# Redesigning a nanobody interface, one variant at a time

The target is UPF0122 protein DWX20_04690 from Erysipelotrichaceae.

Target sequence: MQSKLYYNSLLDFYEKLLTQKQQEICNFYFRDDLSLQEISELVSTSRAAIHDTIKRCRIELDSYEEKLCMHASYTKRCKLYDKIRKVGSAKVVKLIDQCLDTEID

Starting nanobody: EVQLVESGGGLVQAGGSLRLSCAASGSISRIYSQRWYRQAPGKQRELVASILTSGITIYVDSVKGRFTISRDNAENTLYLQMNSLKPEDTAVYYCWDLRGRGLYGEYWGQGTQVTVSS

Folding the sequences together gives this model.
């Protein structure tokens, strides 16, 4: 579960760097939380091939995060946003929420 | 925090219909997928219907053709239309979300009771 949620977060930043086939399988596995069997039935591809695709995608996503750090940077910004929200006026909190809106796309 | 609140349950005669709603409130977050589960007394919780990120809907065989899952993104509400209800549909129904950027995680409602009398 935690591993799945982590790779969901990486997909939010890097999915467009994957092939369309990789994106489809990763969306089913990580975002829709489907089993390998359920995915194999939807895309008419063996469970072993799906498992291999997911494994390759994890490696690629890890490589992108190591080089680009978009998820780590987002995590740091969110912690700062939380601190500002706790001490800010209503006007400041409204602006921080707008910043968060730009992060979620 | 995201809060999911189910409504629309109740007592209904066999052959009748109910529409369940699941309203989400709280912080903004991306929704990946949404599901309805049910749990009958003494049984394990089971999947009833899913609506995937793509919009594809999936149903357990026992409800195909009778139940329809749908969502209203503008009102942030998930629905389950239940037609031709049977006594074996009696259960507590739970909604479930998988959320992304903003508030990553799984979120569960507290459940709504559906009772179908014979």
């Amino acid at each position: 579960m935690q591993s799945k949620l982590y790779y969901n977060s990486l997909l939010d930043f890097y999915e467009k760097l994957l092939t369309q086939k990789q994106q489809e399988i990763c969306n089913f596995y990580f975002r829709d939380d489907l089993s390998l069997q359920e995915i194999s039935e939807l895309v008419s591809t063996s469970r072993a091939a799906i498992h291999d695709t997911i494994k390759r995608c994890r490696i690629e996503l890890d490589s992108y995060e190591e080089k680009l750090c978009m998820h780590a940077s987002y995590t740091k910004r969110c912690k700062l946003y939380d601190k500002i929200r706790k001490v800010g006026s209503a006007k400041v909190v409204k602006l921080i929420d707008q910043c968060l809106d730009t992060e979620i796309d | 925090e995201v809060q999911l609140v189910e409504s629309g349950g109740g007592l209904v005669q066999a052959g009748g219909s109910l529409r369940l709603s699941c309203a989400a409130s709280g912080s903004i977050s991306r929704i990946y997928s949404q599901r309805w589960y049910r749990q009958a007394p003494g049984k394990q919780r089971e999947l009833v219907a899913s609506i995937l990120t793509s919009g594809i809907t999936i149903y357990v065989d026992s409800v195909k053709g009778r139940f329809t899952i749908s969502r209203d993104n503008a009102e942030n509400t998930l629905y389950l239309q239940m037609n031709s209800l049977k006594p074996e549909d009696t259960a507590v129904y739970y909604c479930w979300d998988l959320r992304g950027r903003g508030l990553y995680g799984e979120y569960w409602g507290q459940g709504t009771q559906v009772t179908v009398s014979s």

Every structure and every outcome described here was computed by a prediction model; none has been tested by experiment.

## L98M and G102Y

Both mutations fell in CDR3 of the nanobody, with residues counted straight along each chain. Leu98 packed against the target's Arg31. Gly102 has no side chain, and only its backbone reached the target, through a hydrogen bond to Tyr74.

The variant was predicted to bind far better than the starting design, and it became the incumbent. Met98 kept the contact with the target's Arg31 and added one with Leu5. Tyr102 lay against the target's Cys78 and Leu100 and formed hydrogen bonds to Asp82 and Arg85. A plausible reason is that a large aromatic side chain with a hydroxyl filled space that glycine had left empty, though the two mutations were not separated. The gain came despite the loss of a salt bridge between the binder's Arg30 and the target's Asp12.

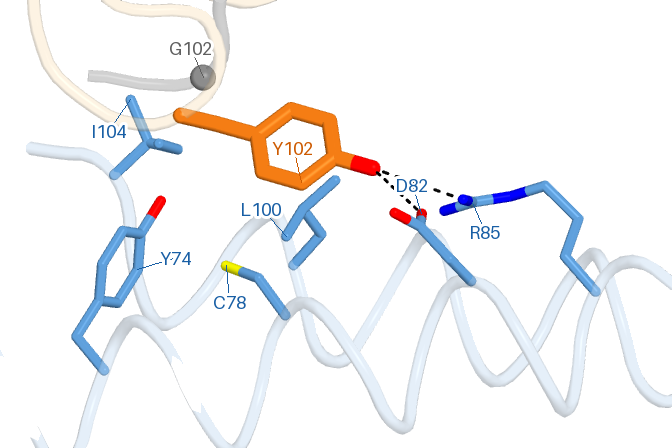
Close-up of G102Y, with the old side chain in gray, the new one in orange and target residues including Cys78, Asp82, Arg85 and Leu100 in blue. Throughout, dashed lines are the polar contacts of just the one model drawn; the text counts only contacts that most of the models share.

## S33A and Y104R

In CDR1, the side chain of Ser33 hydrogen-bonded to the backbone of the target's Arg31 and rested on Asp32. In CDR3, Tyr104 packed on the target's Ser9 and Asp12 and also hydrogen-bonded to Asp12.

This pair was predicted to impair binding severely, so the incumbent stayed. The model could not place either new side chain with confidence. Alanine cannot make a side-chain hydrogen bond, which may explain part of the loss; the share due to Arg104 is unknown.

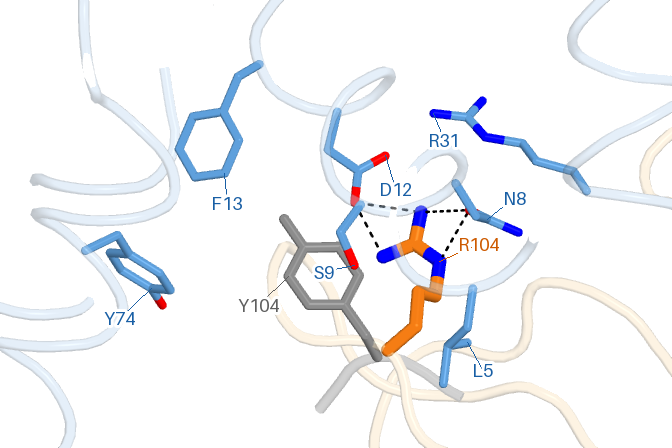
Close-up of Y104R, with target residues including Ser9, Asp12 and Arg31.

## R35L and L52Y

Arg35, in CDR1, used its side chain to hydrogen-bond to the backbone of the target's Asp32 and Asp33, and it formed a salt bridge with Asp33. Leu52, in CDR2, sat against the target's Phe28, Asp32 and Leu34.

The variant was expected to hurt binding greatly and was dropped. Neither replacement had a reliable predicted position. Leucine carries no charge, so the likeliest cost was losing a positive partner for the target's two aspartates.

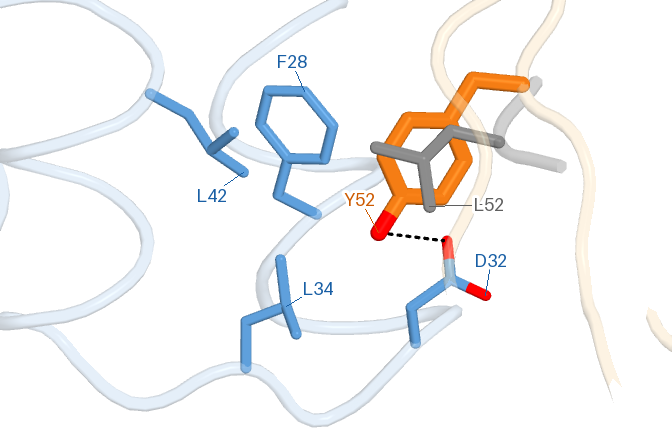
Close-up of L52Y, with the target's Phe28, Asp32, Leu34 and Leu42.

## T53S and Y104R

Thr53, in CDR2, hydrogen-bonded to the target's Asp32 through both its backbone and its side chain. Y104R appeared again, replacing the tyrosine that touched the target's Ser9 and Asp12.

Binding was predicted to be far worse, and the incumbent was kept. Ser53 preserved both hydrogen bonds to Asp32. Arg104 even formed a salt bridge with the target's Asp12, a hydrogen bond to Asn8 and contacts with Leu5 and Ser9. Elsewhere, the binder's Tyr32 and Met98 lost contacts with the target's Arg31. The new contacts at position 104 do not account for so poor a result; loss of the aromatic ring is one possible cause.

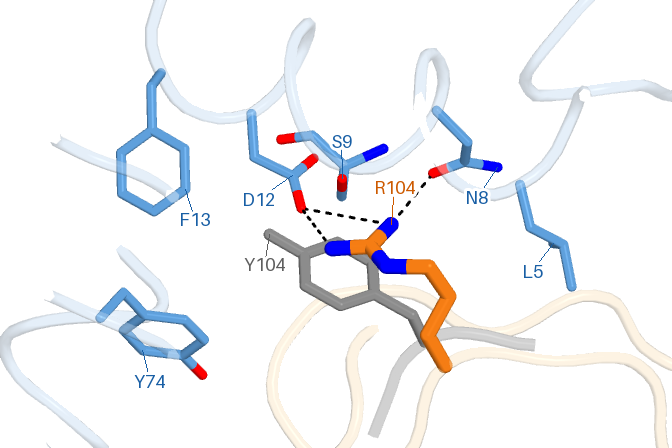
Close-up of Y104R, with target residues including Leu5, Asn8, Ser9 and Asp12.

## S33A and G100L

S33A again removed the side chain that hydrogen-bonded to the backbone of the target's Arg31. Gly100, in CDR3, made only slight contact with the target's Asp12.

The prediction was much weaker binding, and the variant was not carried forward. The positions of Ala33 and Leu100 were both uncertain. The missing serine hydroxyl is again a reasonable suspect, but leucine is also far bulkier than glycine, and the pair cannot tell these effects apart.

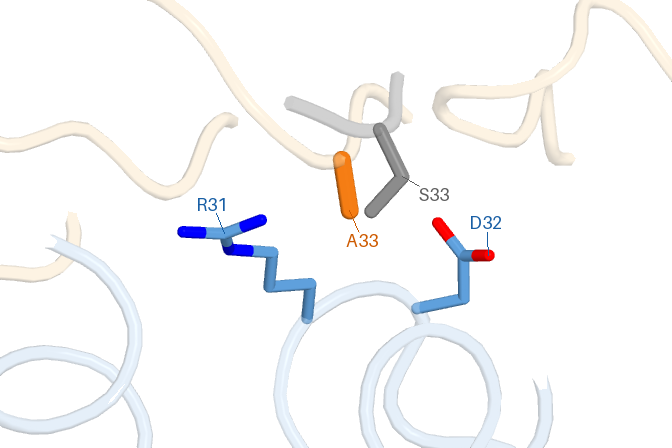
Close-up of S33A beside the target's Arg31 and Asp32.

## Y32K and Y102K

Tyr32, in CDR1, packed on the target's Arg31 and hydrogen-bonded to both Arg31 and Asp12. Tyr102 was the CDR3 residue in contact with the target's Cys78, Leu100, Asp82 and Arg85.

With lysine at both positions, the design was predicted to bind far worse, and the incumbent remained in place. No dependable pose emerged for either lysine. Both mutations removed an aromatic ring, which probably cost packing surface.

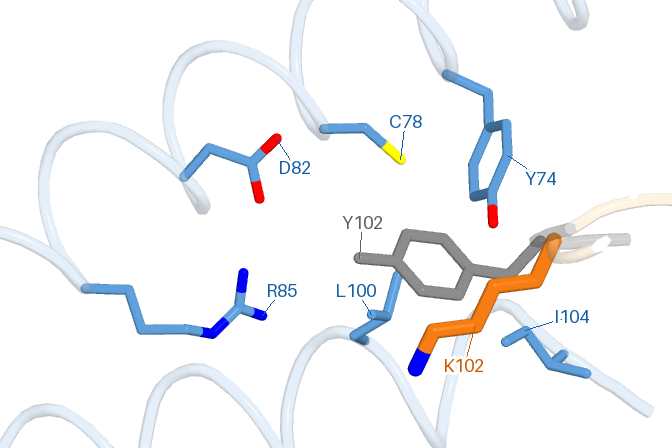
Close-up of Y102K, with target residues including Cys78, Asp82, Arg85 and Leu100.

## L52F and Y104F

Leu52 lay against the target's Phe28, Asp32 and Leu34, while Tyr104 combined packing on Ser9 and Asp12 with a hydrogen bond to Asp12.

The variant was predicted to bind worse, by a clear but not extreme margin, and the incumbent held. Phe52 touched the same three target residues as leucine had. Phe104 packed on the target's Ser9, Asp12, Phe13 and Tyr74, a wider set than before. What phenylalanine lacks is the hydroxyl, so the lost hydrogen bond to Asp12 may have mattered, although L52F could have contributed too.

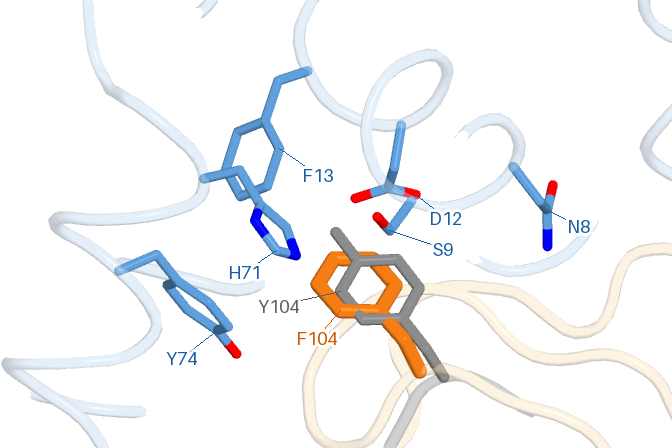
Close-up of Y104F, with target residues including Ser9, Asp12, Phe13 and Tyr74.

## L52F and R99G

L52F returned, this time with a CDR3 mutation. Arg99 made only marginal contact with the target's Asn8.

This combination was expected to hurt binding badly, and it was set aside. Phe52 kept leucine's contacts and added the target's Leu42, and Gly99 still just grazed Asn8. The visible damage lay elsewhere: the binder's Tyr102 lost its packing on Cys78 and its hydrogen bond to Asp82. One inference is that glycine made the CDR3 loop more flexible and disturbed Tyr102, but the contacts do not prove it.

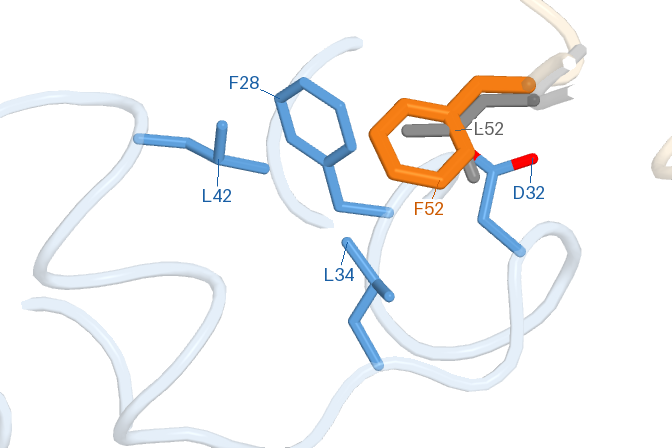
Close-up of L52F, with the target's Phe28, Asp32, Leu34 and Leu42.

## Y32D and R101H

Tyr32 offered its ring to the target's Arg31 and hydrogen bonds to Asp12 and Arg31. Arg101, in CDR3, hydrogen-bonded through its backbone to the target's Asp12 and through its side chain to the backbones of Asp12 and Glu103. It also packed on Asp12, Phe13, Tyr74 and Ile104.

Binding was predicted to be worse, so the incumbent was unchanged. Asp32 made only faint contact with the target's Asn8 and Arg31. His101 kept the backbone hydrogen bond to Asp12 and the contact with Ile104 but lost the rest. Both new side chains are smaller, which fits the thinner set of contacts.

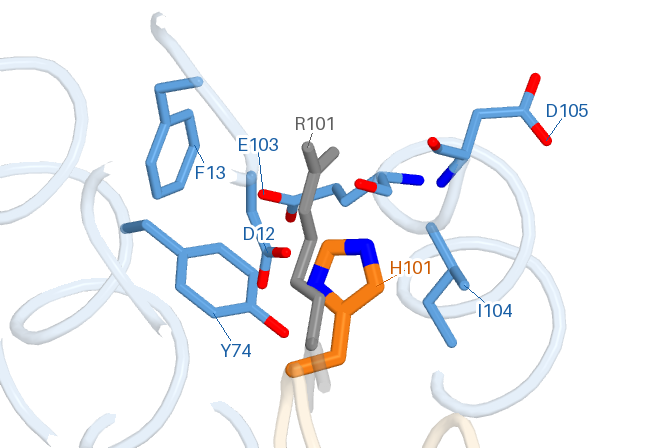
Close-up of R101H, with target residues including Asp12, Phe13, Tyr74, Glu103 and Ile104.

## G100H and Y104R

Gly100 skimmed the target's Asp12, and Tyr104 packed nearby on Ser9 and Asp12 while hydrogen-bonding to Asp12.

The outcome was a prediction of far worse binding, and nothing was carried forward. His100 still made only minor contact with Asp12. Arg104 again gained a salt bridge with Asp12 and a hydrogen bond to Asn8, along with packing on Leu5, Asn8 and Ser9. Meanwhile, the binder's Ser33 lost its hydrogen bond to the backbone of Arg31, and Met98 lost its packing on that residue. Losing the tyrosine ring may again have outweighed the added charge pairing.

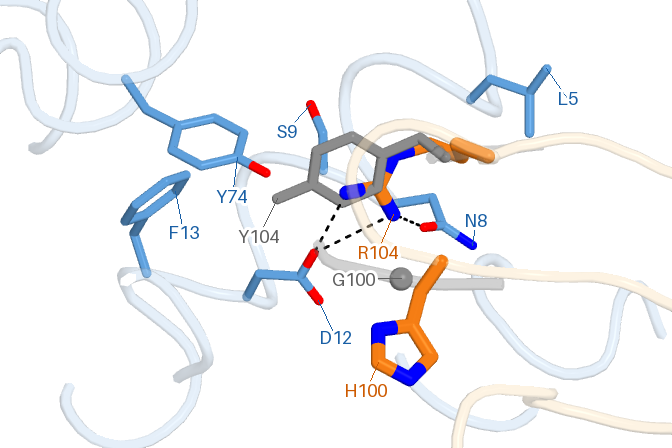
Close-up of Y104R and G100H, with target residues including Leu5, Asn8, Ser9 and Asp12.

## Y32W and L103Y

Tyr32 packed on the target's Arg31 and hydrogen-bonded to Arg31 and Asp12. Leu103, in CDR3, had no steady contact with the target.

This variant was predicted to bind better and replaced the incumbent. Trp32 kept the packing on Arg31 but made neither hydrogen bond, and Tyr103 had no steady target contact either. Tryptophan's larger aromatic surface may suit Arg31, yet the contacts alone do not explain the gain, and L103Y may have shared in it.

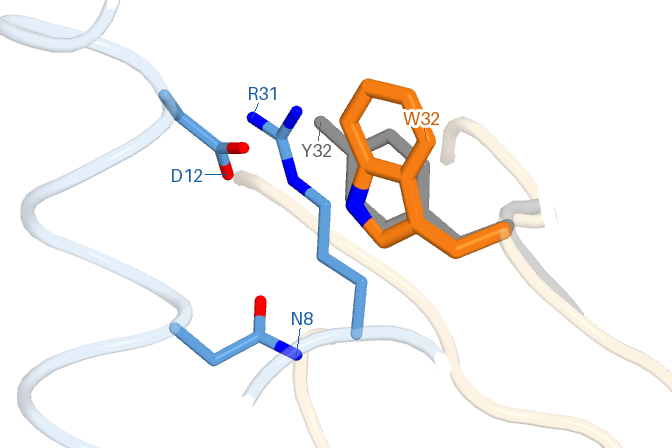
Close-up of Y32W, with the target's Asn8, Asp12 and Arg31.

## R35Y and T53P

In the new incumbent, the side chain of Arg35 hydrogen-bonded to the backbone of the target's Asp32 and Asp33. Thr53 held Asp32 with backbone and side-chain hydrogen bonds.

The pair was predicted to impair binding greatly, and the incumbent survived. Neither Tyr35 nor Pro53 could be placed with confidence. Tyrosine lacks arginine's positive charge, a likely handicap beside two aspartates.

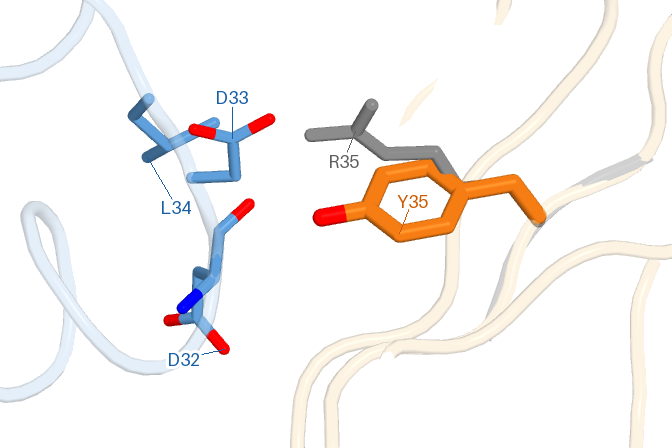
Close-up of R35Y, with the variant laid onto the earlier design's pose beside the target's Asp32, Asp33 and Leu34.

## L52N and E106K

Leu52 still packed on the target's Phe28, Asp32 and Leu34. Glu106, in CDR3, sat near the target's Asp33, placing two negative charges close together.

Binding was expected to be far worse, and the variant was rejected. Both new side chains had unclear positions. Exchanging Glu106 for a positive lysine did not rescue the design. Asparagine is polar, so it was probably a poor match for the greasy Phe28 and Leu34.

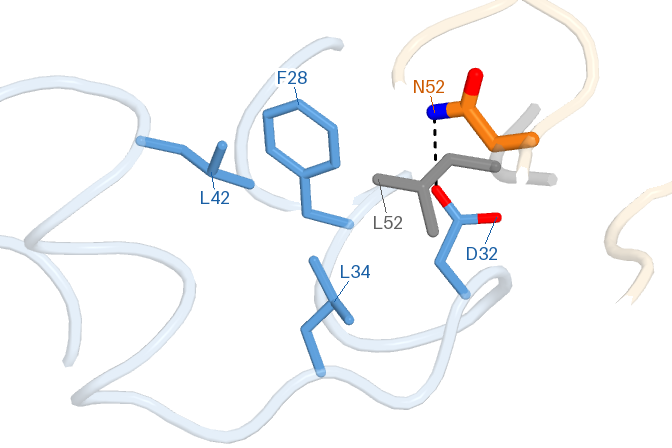
Close-up of L52N, with the target's Phe28, Asp32, Leu34 and Leu42.

## I28L and R99N

Ile28, in CDR1, lightly touched the target's Leu100, and Arg99 had slight contact with Asn8.

The prediction was essentially unchanged, so the incumbent was retained. Leu28 packed on the target's Asp97 and Leu100, while Asn99 touched Asn8 as lightly as arginine had. Isoleucine and leucine are close in size and greasiness, which fits the small effect.

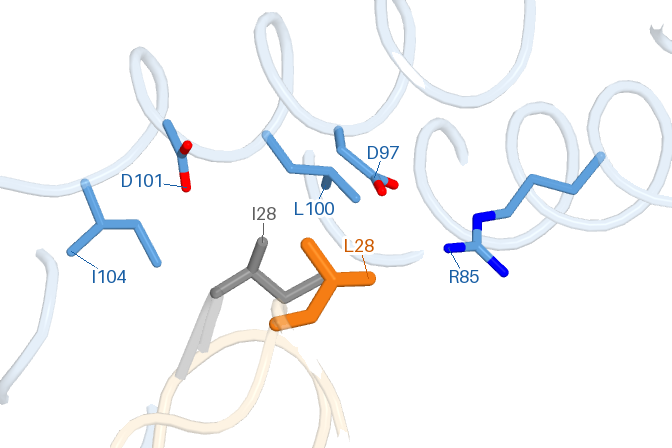
Close-up of I28L, with target residues including Asp97, Leu100 and Ile104.

## S33R and Y102F

Ser33 kept its side-chain hydrogen bond to the backbone of the target's Arg31 and its contact with Asp32. Tyr102 packed on Cys78 and Leu100 and hydrogen-bonded to Asp82.

This variant was predicted to bind far worse and was discarded. Neither new side chain had a trustworthy pose. Phenylalanine has no hydroxyl to hydrogen-bond with Asp82, though the bulky, positive Arg33 may have done as much harm or more.

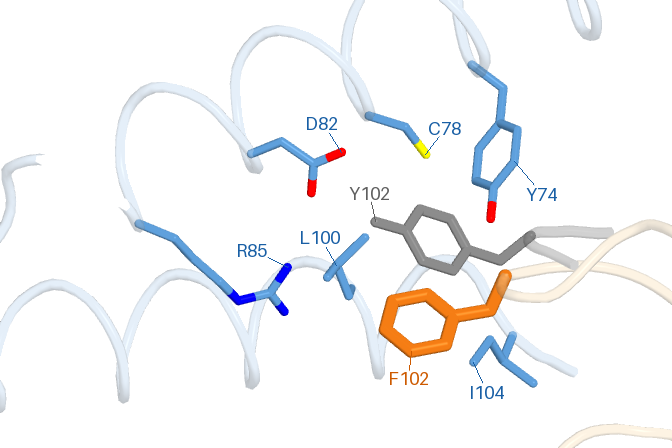
Close-up of Y102F, with target residues including Cys78, Asp82, Arg85 and Leu100.

## W32Y and W96K

Trp32 packed on the target's Arg31. Trp96, in CDR3, was only just in reach of Asp33.

The predicted effect was a large loss of binding, and the incumbent stayed. Tyr32 regained hydrogen bonds to the target's Asp12 and Arg31, and Lys96 formed a salt bridge with Asp33. These gains do not explain the outcome. Replacing the large aromatic Trp96 may have carried a cost that the target contacts do not show.

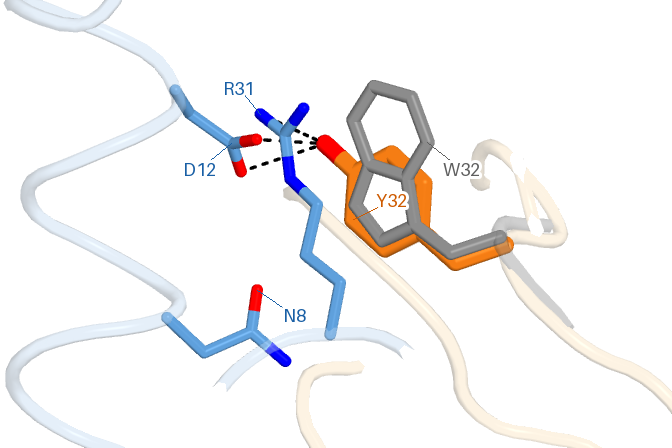
Close-up of W32Y, with the target's Asn8, Asp12 and Arg31.

## W32D and R35N

Trp32 supplied aromatic packing against the target's Arg31, and Arg35 hydrogen-bonded to the backbone of Asp32 and Asp33.

Binding was predicted to be much worse, leaving the incumbent as it was. The model was unsure where both replacements sat. The pair removed an aromatic ring and a positive charge at once, and either loss could have contributed.

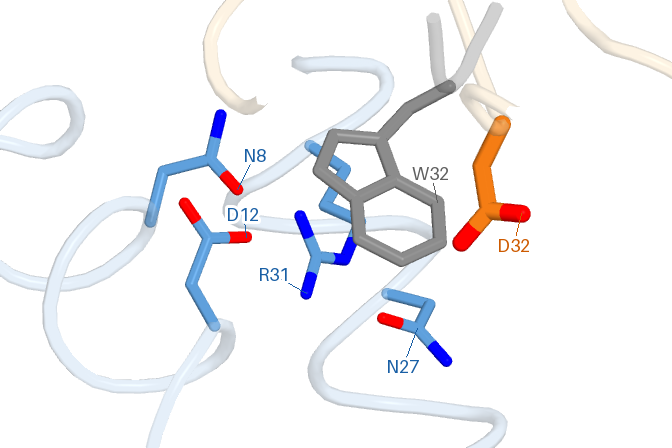
Close-up of W32D, with the target's Asn8, Asp12, Asn27 and Arg31.

## S33D and G100L

Ser33 contacted Asp32 and the backbone of Arg31 on the target, while Gly100 sat lightly against Asp12.

The variant was expected to hurt binding severely and was not adopted. Neither Asp33 nor Leu100 settled into a confident position. A negative side chain close to the target's Asp32 was probably unfavorable, with leucine's extra bulk a second possible cause.

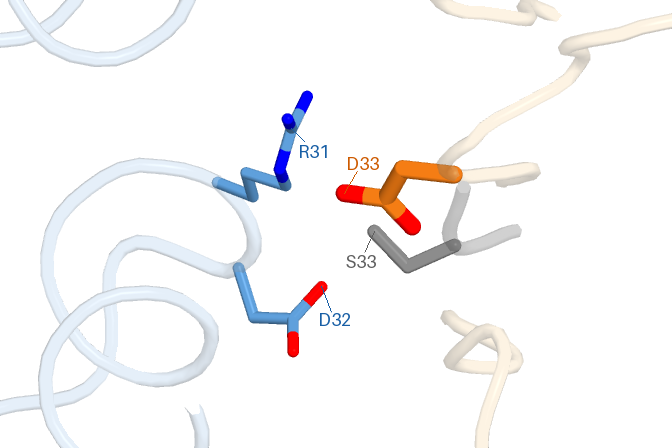
Close-up of S33D beside the target's Arg31 and Asp32.

## The final design

The best design was the one carrying L98M, G102Y, Y32W and L103Y. It was predicted to bind far better than the starting nanobody, with moderate confidence in the modelled interface.

Final nanobody: EVQLVESGGGLVQAGGSLRLSCAASGSISRIWSQRWYRQAPGKQRELVASILTSGITIYVDSVKGRFTISRDNAENTLYLQMNSLKPEDTAVYYCWDMRGRYYYGEYWGQGTQVTVSS

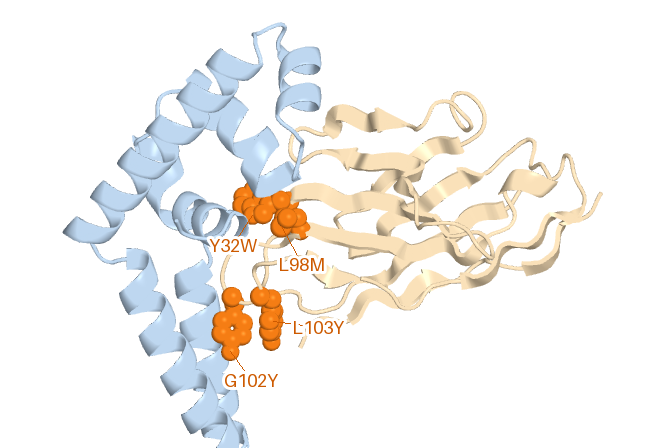
The whole final complex, with the target in pale blue, the binder in pale orange and the side chains that differ from the start as orange spheres.

## What this target wants from a binder

The predictions favor aromatic residues at two binder positions. At 102, tyrosine joins packing on the target's Cys78 and Leu100 to a hydrogen bond with Asp82; lysine and phenylalanine both appeared in much weaker variants. At 32, a ring against the target's Arg31 seems useful, with tryptophan in the best design, while lysine and aspartate appeared only in losing pairs. Methionine at 98 suits the space between the target's Leu5 and Arg31.

Around the target's Asp32 and Asp33, the predictions favor keeping Arg35, since leucine, tyrosine and asparagine all came with large losses. Ser33 looks similarly demanding: alanine, arginine and aspartate each accompanied a steep drop. Thr53 supplies hydrogen bonds to Asp32 that serine can also make. Leu52 fits against Phe28 and Leu34, and even phenylalanine, which kept those contacts, appeared only in weaker variants.

Tyr104 is best left alone. Arginine there came with a large loss in three different pairings, twice despite a salt bridge with the target's Asp12. Arg101 also seems worth keeping for its reach toward Asp12 and Ile104, though histidine was tried only once, alongside another mutation.

Most of these mutations were tested in pairs, so the blame at any one position remains tentative. The broad lesson is to keep the aromatic and greasy contacts, preserve the positive charge facing the two aspartates, and avoid trading a well-fitted side chain for a new charge, even when that charge finds a partner.